The target is a ParB N-terminal domain-containing protein from Pseudomonas.

Target sequence: MWNGLLAEGCYENNSITLLSPDLLLPTEQYIEERVVQVAHEITQEGFWLHPILVERDSWVIMDGHHRREFARRHLLRVVPCLMLDYSQVELKSRQAGVDVTAHEIIRRGLQGRPYPPKTTRHTVCSSLTVKCRYALADLVR

Starting binder sequence: MDLEKIKELFEKVLKALKEGSPTFKKDLEEFLEELKKQGLHSMASFFFESVKNGDDIESLFKVRFERYKKAERLQ

The two are predicted to dock like this:
Amino acid sequence: MWNGLLAEGCYENNSITLLSPDLLLPTEQYIEERVVQVAHEITQEGFWLHPILVERDSWVIMDGHHRREFARRHLLRVVPCLMLDYSQVELKSRQAGVDVTAHEIIRRGLQGRPYPPKTTRHTVCSSLTVKCRYALADLVR
Amino acid sequence: MDLEKIKELFEKVLKALKEGSPTFKKDLEEFLEELKKQGLHSMASFFFESVKNGDDIESLFKVRFERYKKAERLQ
């Protein structure tokens, strides 16, 4: 939940954009077992239901590293991304004694220096829709 | 997006930085304003902080904006 009052202008940033997974910059390392699990879930469902959360200007990943890696391995042409800025998310560290900031996350993404797994947590404002429905077959071609 | 304009203004910033030019602050302001004009508000804030921190802004710029050309070929 956002700290304090929600800005009325934030809702205009709740759009889904289809981007090549190679354009997205990881900011956190993925876990192999999770990539395999995600691949199974999406393949069984036949639909992509949860967009990758992406910083709108830098294209660093806020959430969805494992889905991005699945997409790369299965040669998907595009993946659904929810384009956000950091005013629309609550950012927390998942590791005691590690402070995380938007600037450092973006810098690490641009520098190719992602955090270890399970370092950051991004929670979107409750008023934003974080679900979609794209047939997997449409993302390949 | 007008990538060529963004690149032009960024190159001025880099030149001014390398030469210690008195125009550096003006060149930086022009670059940041162009990013904002093109809707890249968070990147403008990012580069402002990156300059203050003494980051290697050239490498950061290349990753963000050189990859964009690859995306155009893929899309």
């Amino acid at each position: 939940m956002w700290n304090g009052l929600l800005a009325e202008g934030c809702y205009e940033n709740n759009s889904i954009t289809l981007l090549s997974p190679d354009l997205l910059l990881p900011t956190e390392q993925y876990i192999e077992e999770r990539v395999v699990q995600v691949a199974h879930e999406i393949t069984q469902e036949g639909f992509w239901l949860h967009p990758i959360l992406v910083e709108r200007d830098s294209w660093v990943i806020m959430d969805g590293h494992h889905r991005r890696e699945f997409a790369r391995r299965h040669l998907l042409r595009v993946v659904p991304c929810l384009m956000l800025d950091y005013s629309q998310v609550e950012l927390k560290s998942r590791q005691a004694g590690v402070d995380v900031t938007a600037h450092e996350i973006i810098r690490r993404g641009l520098q190719g220096r992602p955090y270890p797994p399970k370092t950051t947590r991004h929670t979107v404002c409750s008023s934003l829709t974080v679900k979609c429905r794209y047939a997997l077959a449409d993302l390949v071609r | 997006m007008d990538l060529e304009k963004i690149k032009e203004l960024f190159e001025k910033v880099l030149k001014a930085l390398k030469e210690g030019s008195p125009t550096f602050k003006k060149d930086l302001e022009e670059f940041l304003e162009e990013l904002k004009k093109q809707g890249l508000h968070s990147m403008a804030s990012f580069f402002f902080e990156s300059v203050k921190n003494g980051d290697d802004i050239e490498s950061l710029f290349k990753v963000r904006f050189e990859r964009y050309k690859k995306a155009e070929r893929l899309q």

All structures and binding outcomes described here are computed predictions, not measurements.

Step 1. What does the swap S45K, in the binder's third helix, do to binding?

Prediction: Predicted affinity increases. Neither serine nor lysine holds a steady contact with the target, so the effect may be indirect. Elsewhere, binder Asp55 now packs against target Arg107 and binder Leu60 against target Gln111, while binder Arg64 stops packing against target Asp57. This variant becomes the parent sequence, the best design so far and the basis for further swaps.

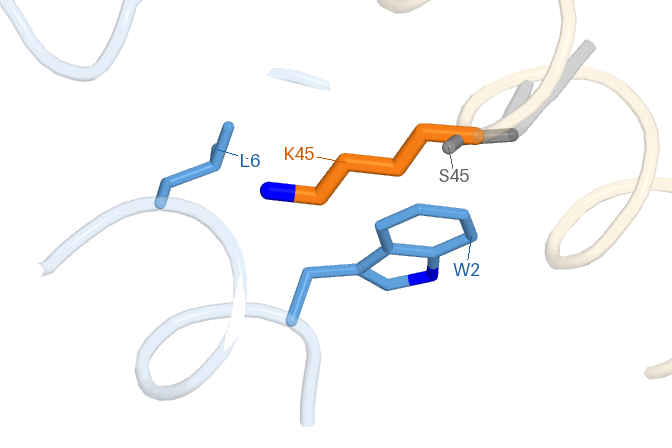
S45K is shown with target Trp2 and Leu6, with the old side chain gray, the new one orange and target residues blue. These views use one predicted model apiece and draw its polar contacts as dashes; some don't hold up in repeat predictions, and the text doesn't count them.

Step 2. How does M43W+S50Q, both in the third helix, compare with the parent sequence?

Prediction: It scores far below and is dropped. In the parent sequence, binder Met43 rests against target Asp57 and hydrogen-bonds to it through the binder backbone, while binder Ser50 hydrogen-bonds to target His103. The variant cannot be placed reliably on the target. The larger side chains may not fit, but neither swap can be blamed individually.

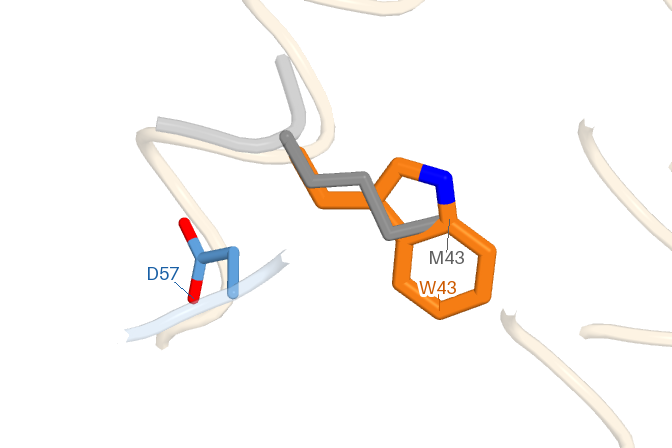
M43W is shown with target Asp57.

Step 3. What follows from K45E+L60Q, in the third and fourth helices?

Prediction: Predicted affinity decreases sharply, so the parent sequence stays. Binder Leu60 touches target Leu110 and Gln111, whereas glutamine keeps only Leu110; binder Arg64 gains contact with target Trp59. A polar amide is probably a poorer partner for Leu110, although the charge reversal at binder position 45, still without a steady contact, may also matter.

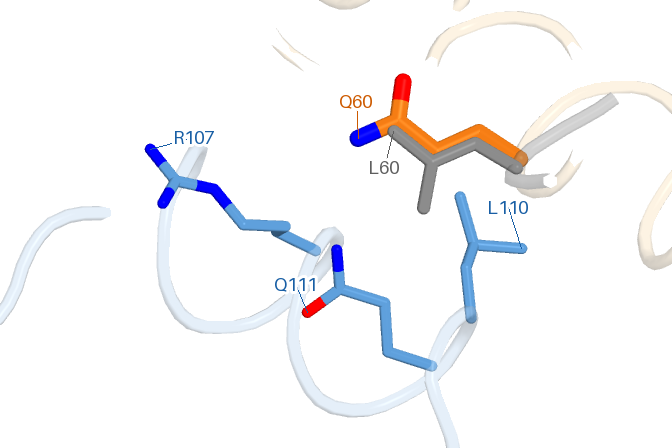
L60Q is shown with target Arg107, Leu110 and Gln111.

Step 4. How does Y68R, in the fourth helix, fare?

Prediction: It is predicted to weaken binding and is not kept. Binder Tyr68 lies against target Trp59 and hydrogen-bonds to the backbone of target Asp57. Arginine still touches Trp59 but bonds to the target's Ser58 backbone instead. Binder Arg64 also loses its packing against Ser58, and binder Arg67 loses both packing and a hydrogen bond with target Leu23. The aromatic ring may help seat this stretch of helix.

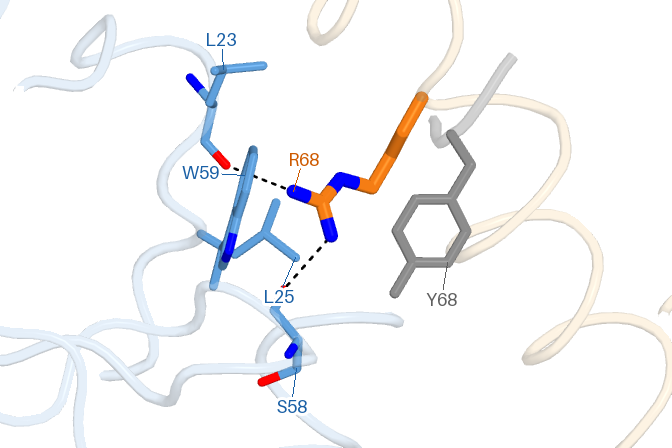
Y68R is shown with target Leu23, Leu25, Ser58 and Trp59, with the old binder laid onto the new pose.

Step 5. What is the effect of K45S+F48K, in the third helix?

Prediction: The pair scores below the parent sequence and is set aside. Neither position has a steady target contact before or after. Binder Arg64 gains contacts with target Ser58 and Trp59, but binder Asp55 no longer packs against target Arg107. Undoing step 1 could account for the decline, leaving the role of F48K uncertain.

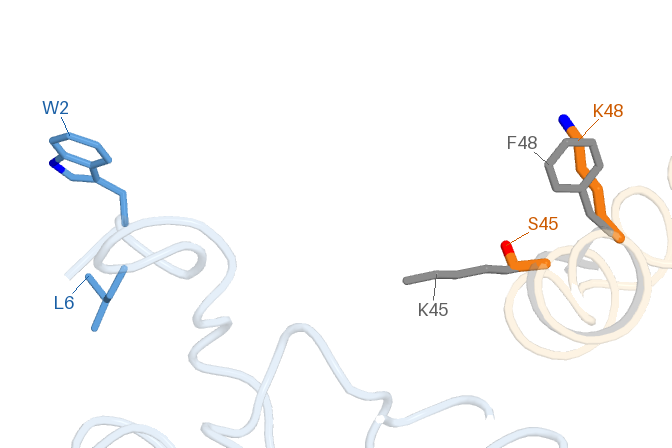
K45S+F48K is shown with target Trp2 and Leu6.

Step 6. What happens with F46I+V63F, in the third and fourth helices?

Prediction: Predicted affinity decreases greatly, and the parent sequence stands. Binder Phe46 nestles against His103, Ile106, Arg107 and Leu110 on a target helix, and binder Val63 also meets Leu110. No dependable binding arrangement emerges for the variant. Both positions remain hydrophobic, which suggests that shape matters: isoleucine may cover too little surface, or the new phenylalanine may crowd Leu110.

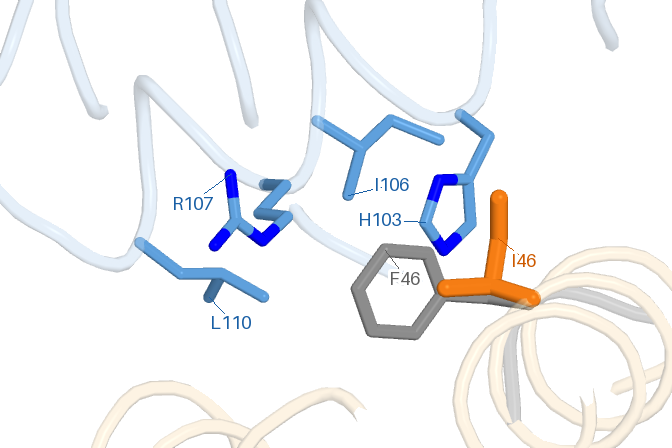
F46I is shown with target His103, Ile106, Arg107 and Leu110, with the variant laid onto the earlier design's pose.

Step 7. Where does F46M+D55N, in the third helix and the following loop, score?

Prediction: It scores far below the parent sequence and is discarded. Binder Asp55 forms a salt bridge with target Arg107 and a hydrogen bond with target His103, both of which binder Phe46 also touches. The variant's position on the target is uncertain. Neutral asparagine cannot form that salt bridge and flexible methionine lacks the flat ring, so either loss could be responsible.

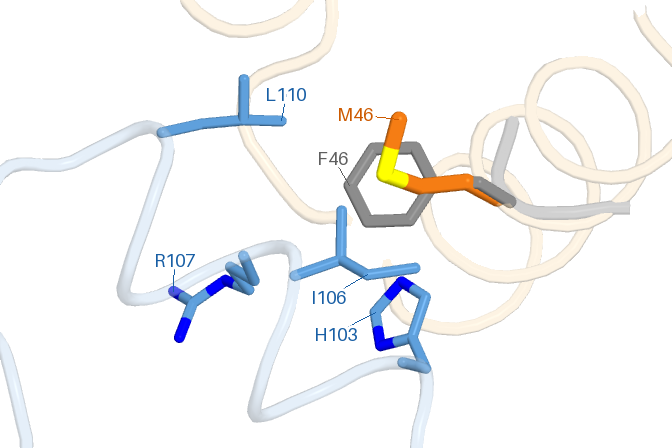
F46M is shown with target His103, Ile106, Arg107 and Leu110, with the variant overlaid on the earlier design's pose.

Step 8. What does L60E, in the fourth helix, do?

Prediction: It is predicted to weaken binding greatly and is rejected. Glutamate keeps leucine's contact with target Leu110, loses target Gln111 and forms a salt bridge with target Arg107. Binder Arg64 adds packing against target Asp57 and Trp59. Together with step 3, this suggests that hydrophobic packing here is worth more than a new charge pair, perhaps because partly burying a polar group is costly.

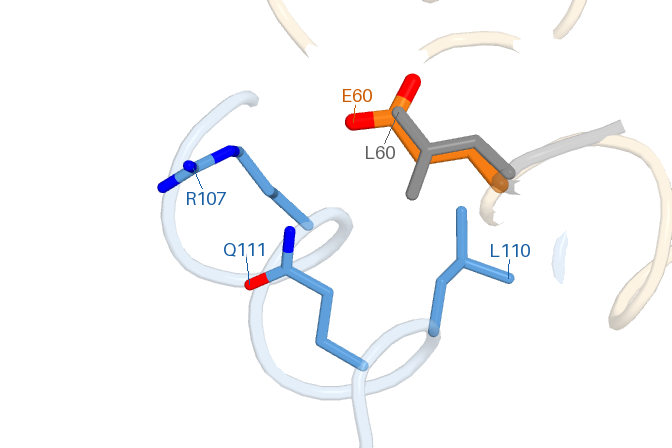
L60E is shown with target Arg107, Leu110 and Gln111.

Step 9. How does K36Q+R64Q, in the second and fourth helices, fare?

Prediction: It scores above the parent sequence and takes its place. Binder position 36 has no steady target contact either way. Binder Gln64 retains arginine's packing against target Ser58 and Leu110 and adds a hydrogen bond to the target's Asp57 backbone. Binder Arg67 gains hydrogen bonds to the backbone of target Ser58 and Trp59, while giving up packing against target Leu23. The shorter, neutral amide may fit this target loop better, though this step alone cannot separate the swaps.

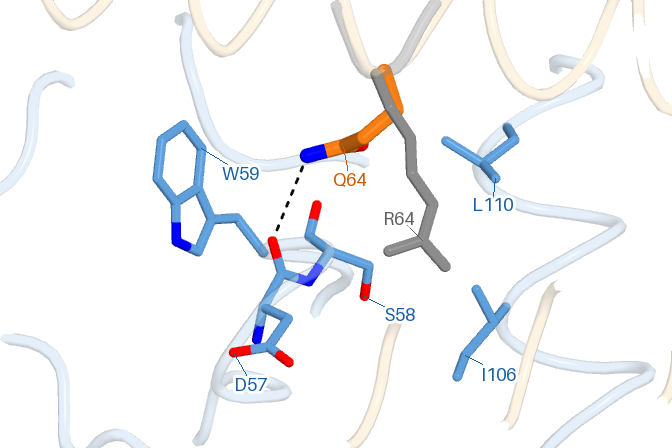
R64Q is shown with target Asp57, Ser58, Trp59, Ile106 and Leu110.

Step 10. What comes of L32I+F48D, in the second and third helices?

Prediction: Predicted affinity is essentially unchanged, and the parent sequence stays. Neither position touches the target consistently, before or after. That may be why even replacing an aromatic ring with a charged group is tolerated.

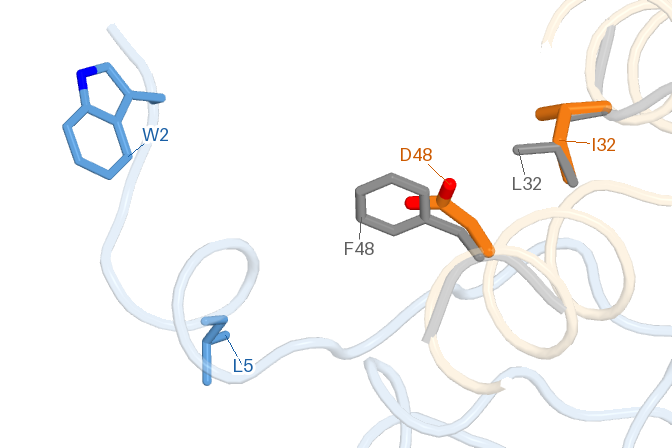
L32I+F48D is shown with target Trp2 and Leu5.

Step 11. How does F46N+A71V, in the third and fourth helices, affect binding?

Prediction: Predicted affinity decreases steeply, and the pair is dropped. Binder Asn46 hydrogen-bonds to target His103 and touches target Ile106, but lacks phenylalanine's contacts with target Arg107 and Leu110. Binder Val71 meets target Leu23 and Trp59 as alanine does, yet binder Arg67 loses its bond to the Trp59 backbone and binder Leu74 loses Leu23. Losing the ring is a plausible cause, though valine's extra bulk may contribute.

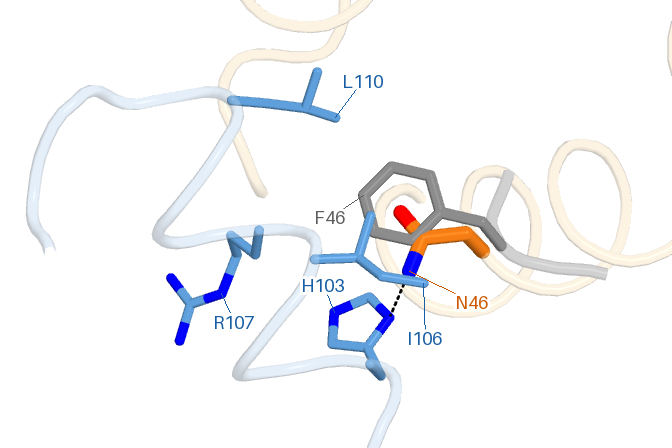
F46N is shown with target His103, Ile106, Arg107 and Leu110.

Step 12. What is the result of E33D+E49D, in the second and third helices?

Prediction: It scores about level with the parent sequence, which is retained. Both swaps shorten an acidic side chain, and binder Asp49 touches target His103 as glutamate does. Binder position 33, previously without a steady contact, now hydrogen-bonds to target Trp2, and binder Gln36, Ala44 and Phe48 gather against that tryptophan. These added contacts bring no clear predicted benefit.

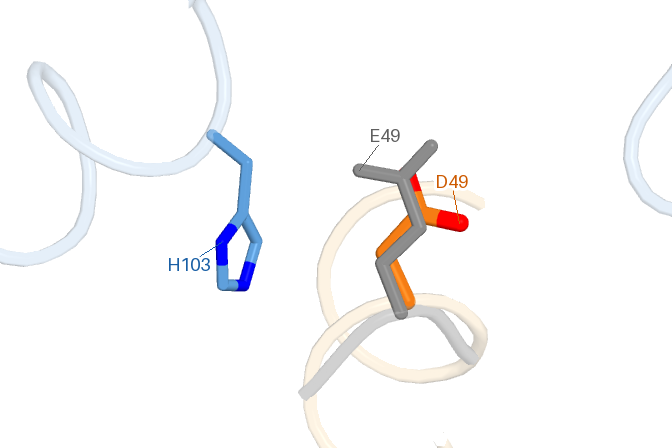
E49D is shown with target His103.

Step 13. How does R67Y, in the fourth helix, compare?

Prediction: Predicted affinity holds about steady, and the swap is not adopted. Binder Arg67 hydrogen-bonds to the backbone of target Leu23, Ser58 and Trp59 and lies against target Leu25 and Trp59; tyrosine simply packs against Leu23 and Leu25. Binder Gln64 moves its hydrogen bond from target Asp57 to Ser58, and binder Lys70 gains one to the target's Asp22 backbone. The gains and losses may roughly cancel.

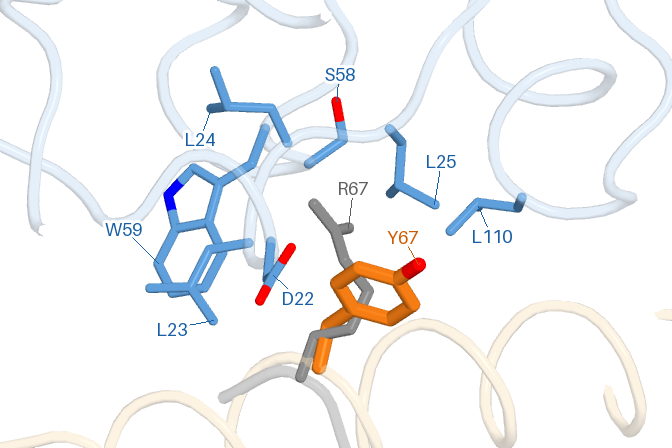
R67Y is shown with target Asp22, Leu23, Leu24, Leu25, Ser58, Trp59 and Leu110.

Step 14. What happens when Q36K restores lysine in the second helix?

Prediction: Predicted binding stays about the same, so the parent sequence keeps Gln36. Neither side chain has a lasting target contact. Because this variant retains R64Q without K36Q, it points to R64Q as the source of the gain in step 9.

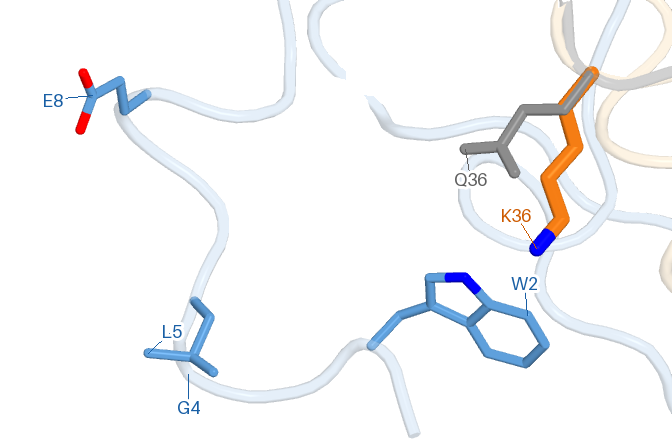
Q36K is shown with target Trp2, Gly4, Leu5 and Glu8.

Step 15. What does the charge reversal E29R, in the second helix, do?

Prediction: The variant scores on a par with the parent sequence and is not carried forward. Neither glutamate nor arginine engages the target steadily, so charge at this position seems to matter little.

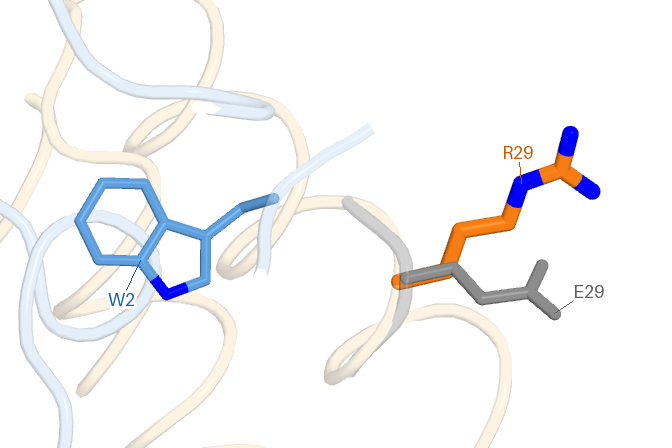
E29R is shown with target Trp2.

Step 16. How does L32E, also in the second helix, fare?

Prediction: Predicted affinity is about the same, and the parent sequence remains. Like leucine and isoleucine, glutamate makes no steady target contact here, which probably explains the tolerance.

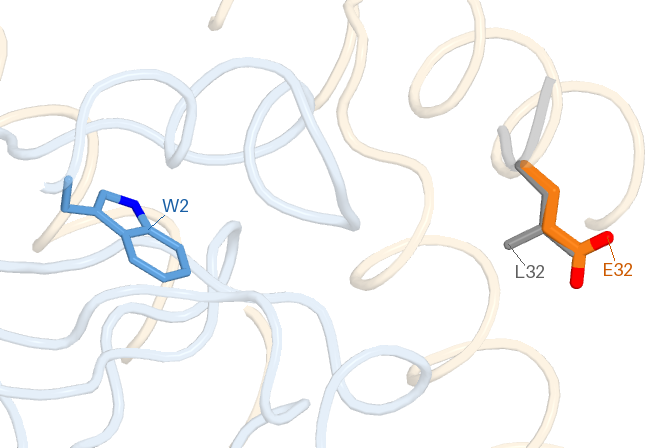
L32E is shown with target Trp2.

The best design overall carries K36Q+S45K+R64Q. It scores far above the starting binder, and its interface is predicted with confidence.

Final binder sequence: MDLEKIKELFEKVLKALKEGSPTFKKDLEEFLEELQKQGLHSMAKFFFESVKNGDDIESLFKVQFERYKKAERLQ

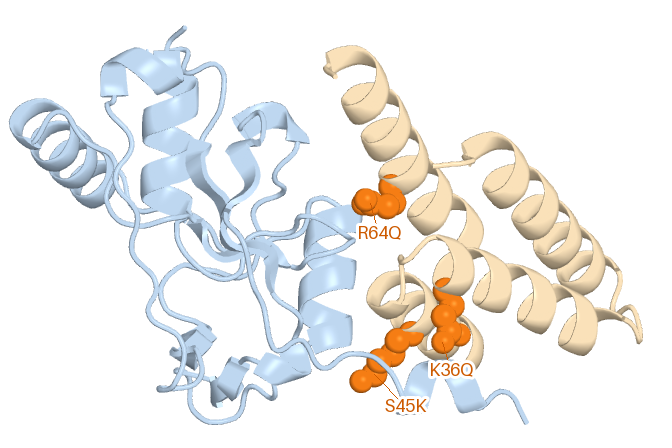
The whole final complex is shown with the target pale blue, the binder pale orange and the side chains changed by K36Q+S45K+R64Q as orange spheres.

Against the target helix spanning His103 to Gln111, the predictions favor an aromatic Phe46, hydrophobic Leu60 and compact Val63 on the binder, bordered by Ser50 for hydrogen bonding and acidic Asp55 for pairing with target Arg107. Of these, only Leu60 is changed on its own. Every replacement of Phe46 scores far below its parent sequence, but always alongside another swap.

Around target Glu55 to Trp59 and the neighboring Leu23 and Leu25, the predictions favor hydrogen bonds combined with packing. The backbone of binder His41, Ser42 and Met43 bonds to target Asp57, and Ser42 also bonds to target Glu55. On the binder's fourth helix, glutamine is preferred to arginine at 64 and tyrosine to arginine at 68, while 67 accepts arginine or tyrosine. Lysine is favored over serine at binder position 45 despite having no steady contact, and the second helix tolerates the swaps tried.

The predictions argue against putting a polar or acidic side chain at binder position 60, even for a salt bridge. Less certainly, they also argue against removing the ring at 46, neutralizing 55, or adding bulk at 43, 50 and 63.